Designing a minibinder for a bacterial phosphate ABC transporter substrate-binding protein

Target sequence: MLKYSIWLIVLLSGTAWAEKLTSTEPANLILVANINDTIAPDELDVQAIIRGDQGNWSNGDPILLVLPGREAEIYEQVSRGAFGESGMMMQKRWLKLVFSGRGNPPRYADSEKEMIDFVLNTPGSAAVIRAQHHQDLTQLLVKAI

Starting binder: MSLEEIKEIVLVAVEQLDEDSEHSEEAMEIALQMMEILYEGDDEDAEEEIREKARKLKKLLNQ

Modelled complex:
Amino acid sequence: MLKYSIWLIVLLSGTAWAEKLTSTEPANLILVANINDTIAPDELDVQAIIRGDQGNWSNGDPILLVLPGREAEIYEQVSRGAFGESGMMMQKRWLKLVFSGRGNPPRYADSEKEMIDFVLNTPGSAAVIRAQHHQDLTQLLVKAI
Amino acid sequence: MSLEEIKEIVLVAVEQLDEDSEHSEEAMEIALQMMEILYEGDDEDAEEEIREKARKLKKLLNQ
């Protein structure tokens, strides 16, 4: 209850001065997942998922990760804000993981919209996106970063 | 070309991308395309396409 009140106060971030300032500030990020409600939200380790240290959900199903490609507007925001390094370093790590046999290949999308559409339509999938989309994604499991 | 050779070519390419050249973006694009083929499947057509891209990547890295 108080958490949602704080979020409603953060809607002040929609004020003209706050929004203009946030155009230069890091965006708040969330992990969204199209998974069964049998997976507890506290089992979501966002950094392990996006870095490929965790390749499967707790039920054993593979994580179908969607990452932003270089064309996506959130490419550097996601790589630096969730992965923890530049977009190039994120791509290099995933290439190493996949071709050394240590990770399932992620899907790369050219826009945040493509990432959201993929997760909505693909059971077992996950992506990191901007928190402003949270309200439109109530059927997905969501964890703040 | 063997699976181990393909893996080696990609891993070498990944290590060289920061240091070089005008070829770095093309090499990264080829490597990412190879990963996308793995996402789509591992049938016989996918294996031949990966081998073709591996040869192209190897040729590019030797320039």

All structures and binding outcomes here are computed, and none has been tested by experiment.

1. What does L38Y do, given that L38, in the binder's second helix, rests against target F99? Prediction: It is expected to help, and this variant becomes the current lead. Y38 only grazes F99, but binder M35 replaces M34 against that ring, and binder M28 reaches target K92. The benefit may come from this repacking of neighbors.

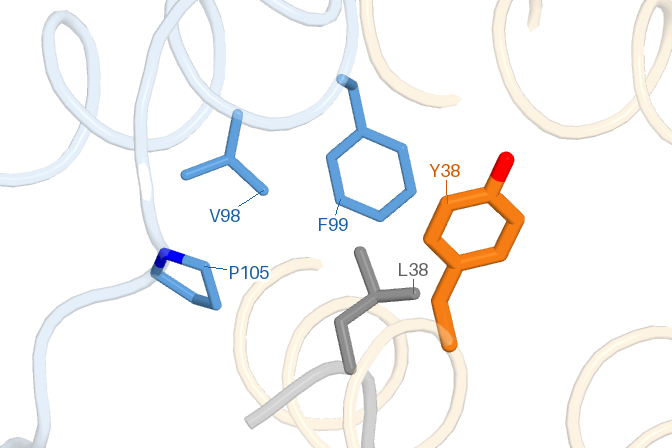
Close-up of L38Y with target V98, F99 and P105, showing the old side chain in gray, the new one in orange and target residues in blue. In every panel, a dashed line is a polar contact in that particular model; only those that persist from model to model count as bonds in the text.

2. Binder loop residue D18 skims target M88, while Y39 lies against target V98 and P105. How does D18I+Y39R fare? Prediction: Predicted affinity rises, and both mutations are carried forward. I18 packs against M88, a natural partner for a nonpolar side chain. R39 lies along target P105 and R107 and hydrogen-bonds to the P106 backbone, perhaps offsetting the like charge of R107. Either mutation could be responsible.

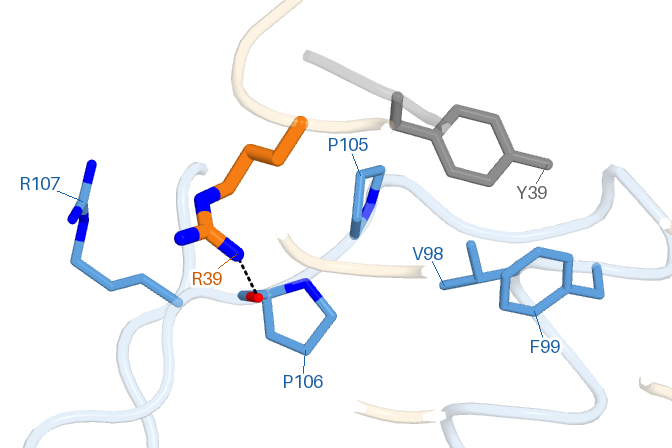
Close-up of Y39R with target V98, F99, P105, P106 and R107.

3. What follows from E19M+M28L, when binder E19 touches target M89 and forms a salt bridge with K92, and binder M28 meets target Q91? Prediction: The pair is predicted to impair binding severely. M19 touches K92 but has no charge to pair with it, and L28 shifts to target M88. The lost charge, the branched leucine or both may be at fault.

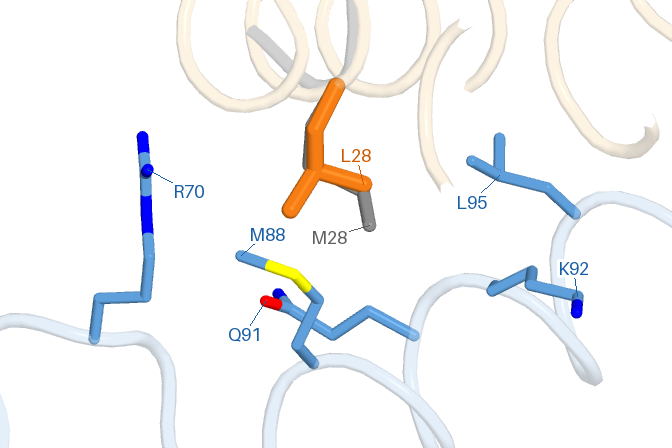
Close-up of M28L with target R70, M88, Q91, K92 and L95.

4. How does M28F alone affect the helix 2 position that contacts target Q91? Prediction: Predicted affinity falls sharply. F28 touches target M88, Q91 and L95, and binder E29 pairs with target R70, but binder E19 loses its salt bridge to target K92. A rigid ring may fit here less easily than flexible methionine.

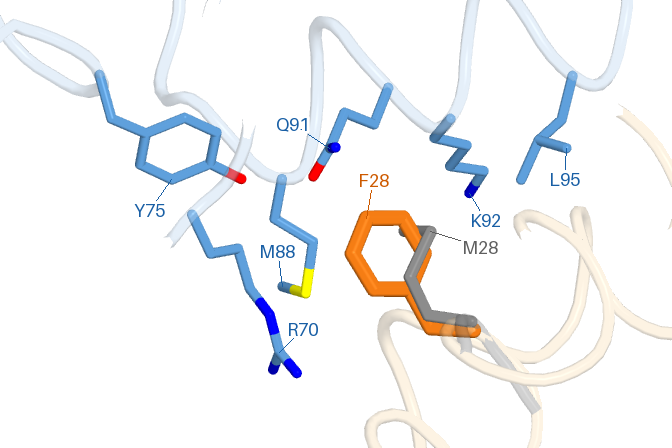
Close-up of M28F with target R70, Y75, M88, Q91, K92 and L95.

5. E15, in the binder's first helix, forms a salt bridge with target K96, and E19 meets target M89 and K92. What about E15L+E19F? Prediction: This variant is expected to hurt badly. Neither new side chain holds a steady target contact, and binder L11 leaves target F99 and S100. Removing two acidic partners of lysines is a plausible cause.

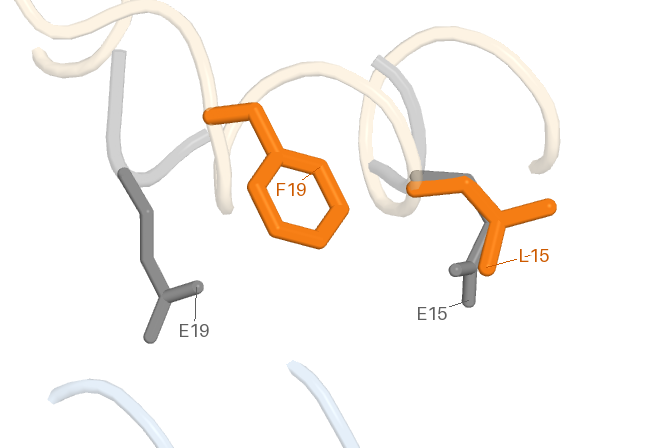
Close-up of E15L+E19F, with the old binder laid onto the new pose and no target residues drawn.

6. What happens when E15M alone replaces the partner of target K96? Prediction: There is a large drop in predicted affinity. M15 finds no lasting contact, and the salt bridge from binder E19 to target K92 also disappears. Methionine offers length and flexibility, but the negative charge appears to be what counts.

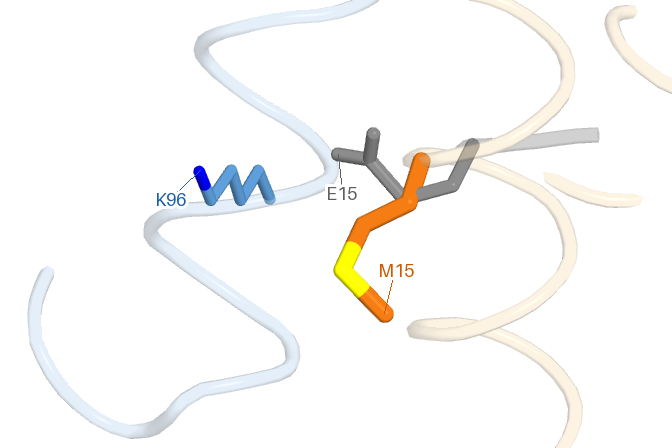
Close-up of E15M with target K96.

7. Binder M35, in helix 2, nestles among target L95, V98, F99, P106 and Y108. How does M35F do there? Prediction: It is predicted to impair binding greatly. F35 keeps those neighbors and adds target P105, but binder L32 loses target Y108 and binder E25 loses target R70. The bulkier ring may nudge the helix out of position.

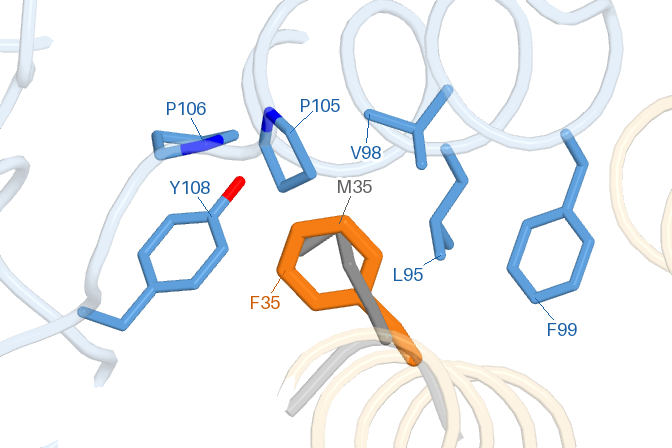
Close-up of M35F with target L95, V98, F99, P105, P106 and Y108.

8. What is the effect of E15W on the site that pairs with target K96? Prediction: The mutation is expected to hurt considerably. Aromatic rings can interact with lysine, but W15 settles against nothing on the target. The missing salt bridge is again the likely explanation.

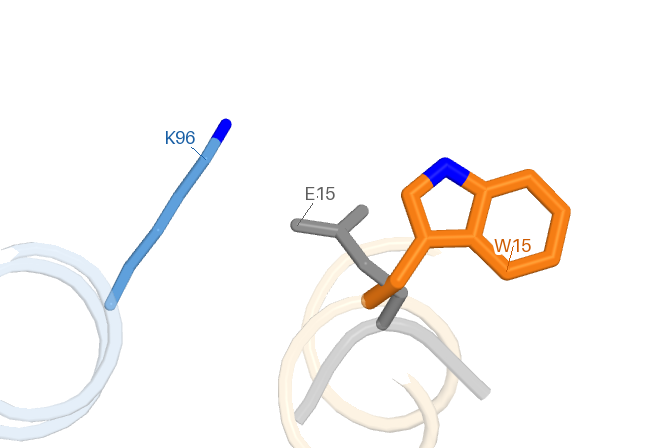
Close-up of E15W with target K96.

9. Does L32I matter, where binder L32 in helix 2 touches target Q91, L95 and Y108? Prediction: Predicted affinity falls, so the current lead stays. I32 meets the same residues, and the contacts do not explain the loss. Isoleucine branches closer to the backbone, which may suit this helix less well.

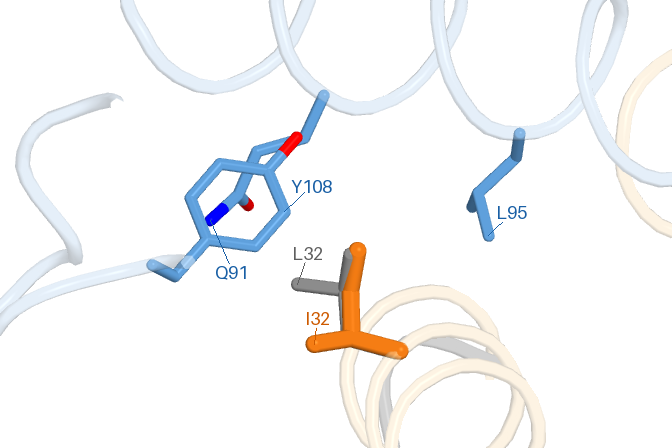
Close-up of L32I with target Q91, L95 and Y108, the old binder laid onto the new pose.

10. Binder loop residue L17 has no stable contact with the target. What does L17M bring? Prediction: It is predicted to improve binding and joins the current lead. M17 packs against target M88 and K92, and both it and binder V14 make backbone hydrogen bonds with K92. Binder E19 trades its K92 salt bridge for a hydrogen bond to target S86 and contact with M88. Methionine's longer reach probably helps seat the loop.

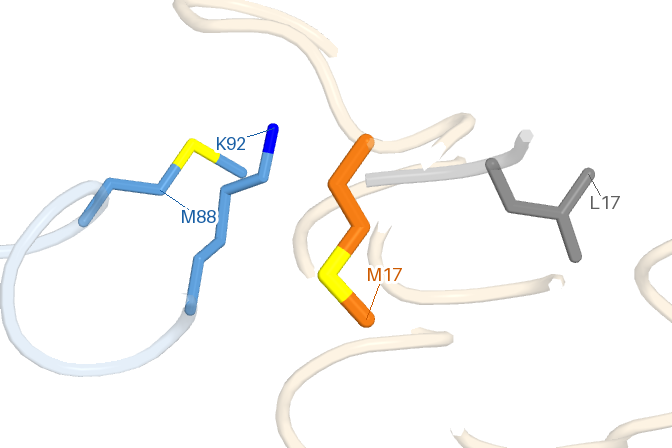
Close-up of L17M with target M88 and K92.

11. What comes of E15L+E25A, given that E15 pairs with target K96 and E25, in binder helix 2, with target R70? Prediction: Predicted affinity falls steeply. Both salt bridges vanish, and neither replacement keeps a steady contact. The earlier results at position 15 suggest that E15L could be enough to explain this.

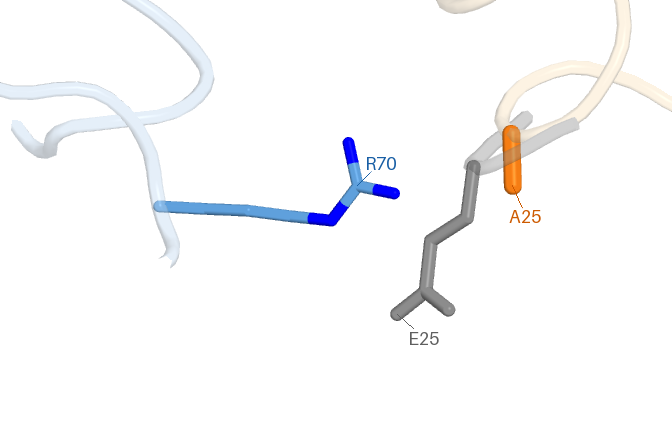
Close-up of E25A with target R70.

12. Binder E19 engages target S86 and M88, while binder R39 contacts target P105, R107 and the P106 backbone. How does E19N+R39S turn out? Prediction: It is expected to hurt substantially. N19 loses hold of the target, S39 retains only P105, and binder M17 leaves M88. The shorter side chains may not reach their partners, though their separate effects are unknown.

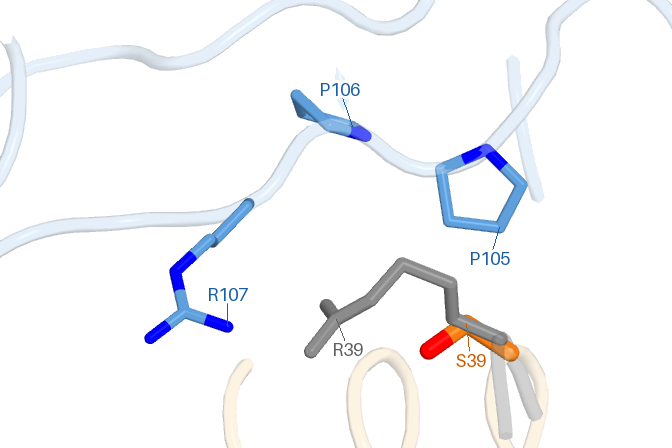
Close-up of R39S with target P105, P106 and R107.

13. How does M35L fare in the patch formed by target L95, V98, F99, P105, P106 and Y108? Prediction: The variant is predicted to impair binding markedly. L35 no longer reaches Y108, and binder M17 and E19 lose target M88 and S86, respectively. Together with M35F, this suggests that the patch favors a long, unbranched side chain.

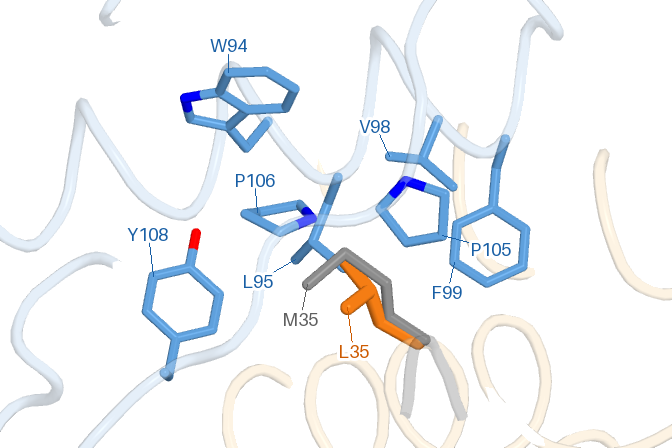
Close-up of M35L with target W94, L95, V98, F99, P105, P106 and Y108.

14. What does E25A do by itself to the partner of target R70? Prediction: Predicted affinity is about the same, and the mutation is not adopted. A25 only brushes R70, so that salt bridge seems dispensable. This points to E15L as the main cause of the loss in variant 11.

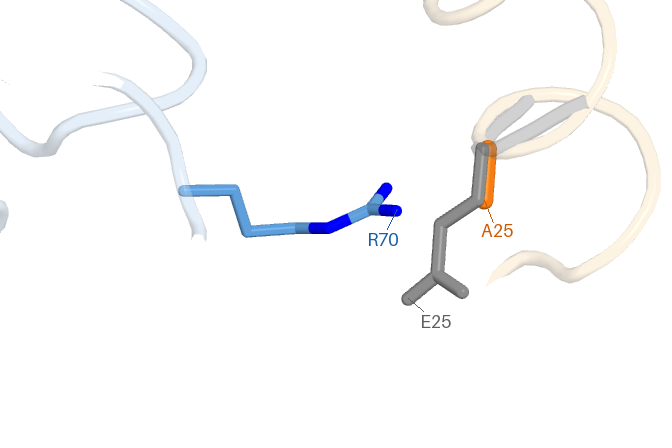
Close-up of E25A with target R70.

15. With binder M28 now touching target M88, Q91 and L95, what does M28F do in the current lead? Prediction: Once more, it is expected to hurt greatly. F28 adds target R70 and K92, but binder V14 loses its hydrogen bond to K92, M17 leaves M88 and E19 leaves target S86. The ring may gain its contacts at the loop's expense.

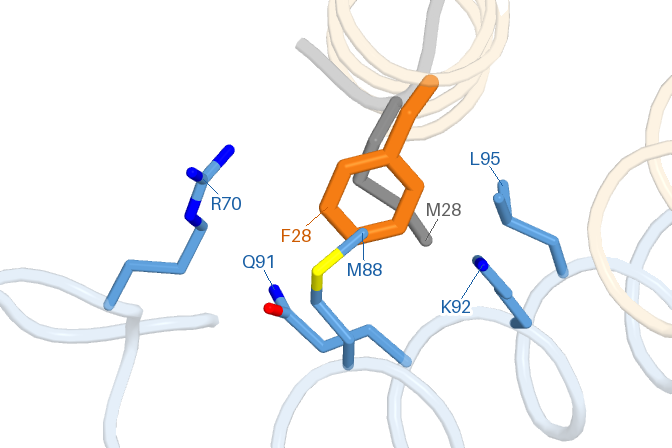
Close-up of M28F with target R70, M88, Q91, K92 and L95.

16. Binder V14, in helix 1, packs against target K92 and L95 and makes a backbone hydrogen bond with K92. What about V14A? Prediction: Binding is predicted to be essentially unchanged, and the current lead keeps valine. A14 preserves the hydrogen bond and touches target L95 and K96, while binder M17 moves toward L95. A small nonpolar side chain appears sufficient.

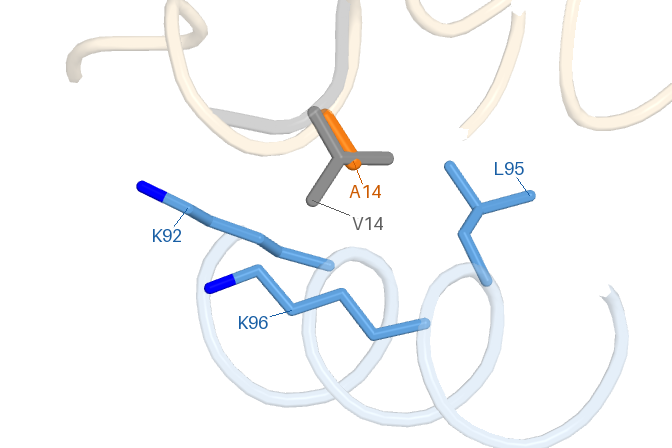
Close-up of V14A with target K92, L95 and K96.

17. How does R39K compare, given that R39 lies along target P105 and R107 and hydrogen-bonds to the P106 backbone? Prediction: Predicted affinity falls a long way. K39 keeps P105 and still places a positive charge near R107, but loses the hydrogen bond and the packing on R107. Arginine's flat, hydrogen-bonding tip probably matters more than its charge.

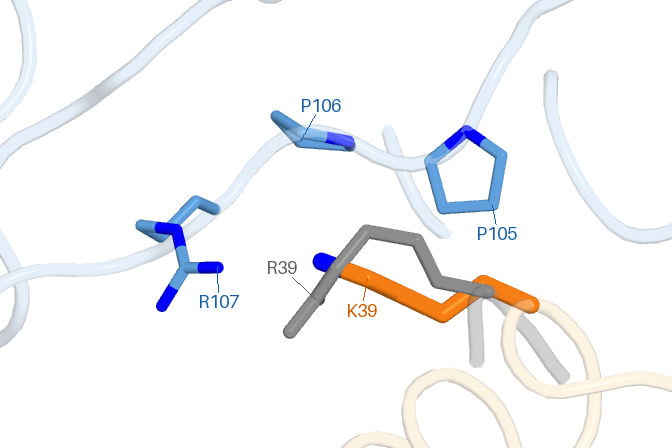
Close-up of R39K with target P105, P106 and R107.

18. Binder K7, in helix 1, leans on target F99. What does K7E do? Prediction: It is predicted to impair binding strongly. E7 scarcely reaches F99, and the binder loop loses contacts with target M88 and S86. Lysine's long chain and positive charge likely suit an aromatic ring better than a shorter acid does.

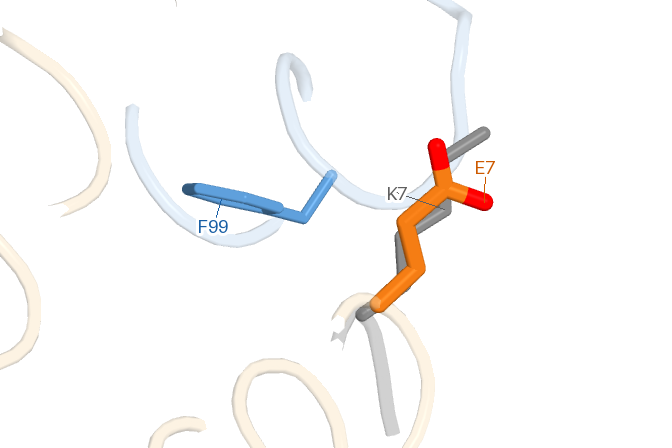
Close-up of K7E with target F99.

The best design overall is variant 10, which carries L17M+D18I+L38Y+Y39R and is predicted to bind far better than the starting binder, with a confidently modelled interface.

Final binder: MSLEEIKEIVLVAVEQMIEDSEHSEEAMEIALQMMEIYREGDDEDAEEEIREKARKLKKLLNQ

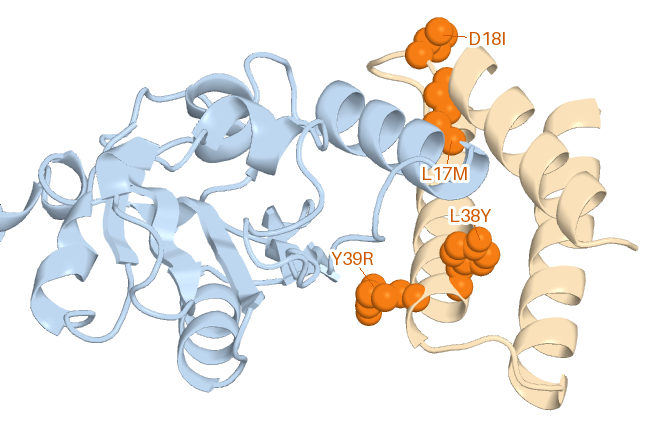
The whole final complex, with the target in pale blue, the binder in pale orange and side chains that differ from the start as orange spheres.

The predictions favor a binder that covers the target's helical face from M88 to F99 and extends to P105 through Y108. Methionines suit binder positions 17 and 28, near target M88, and position 35, which spans the patch from target L95 to Y108. Leucine is preferred to isoleucine at binder position 32, and tyrosine to leucine at 38, where it ends up against target V98. Position 14 accepts valine or alanine.

Among the binder's charged residues, the predictions favor glutamate at 15 for target K96, lysine at 7 against target F99, and arginine at 39 to reach the target's P106 backbone. E19 seems worth keeping, although it was never changed alone, whereas E25 can give way to alanine. They argue against nonpolar residues at 15, phenylalanine at 28 or 35, leucine at 35, lysine at 39 and glutamate at 7. Extra contacts at one position are not expected to help if they unsettle the rest of the interface.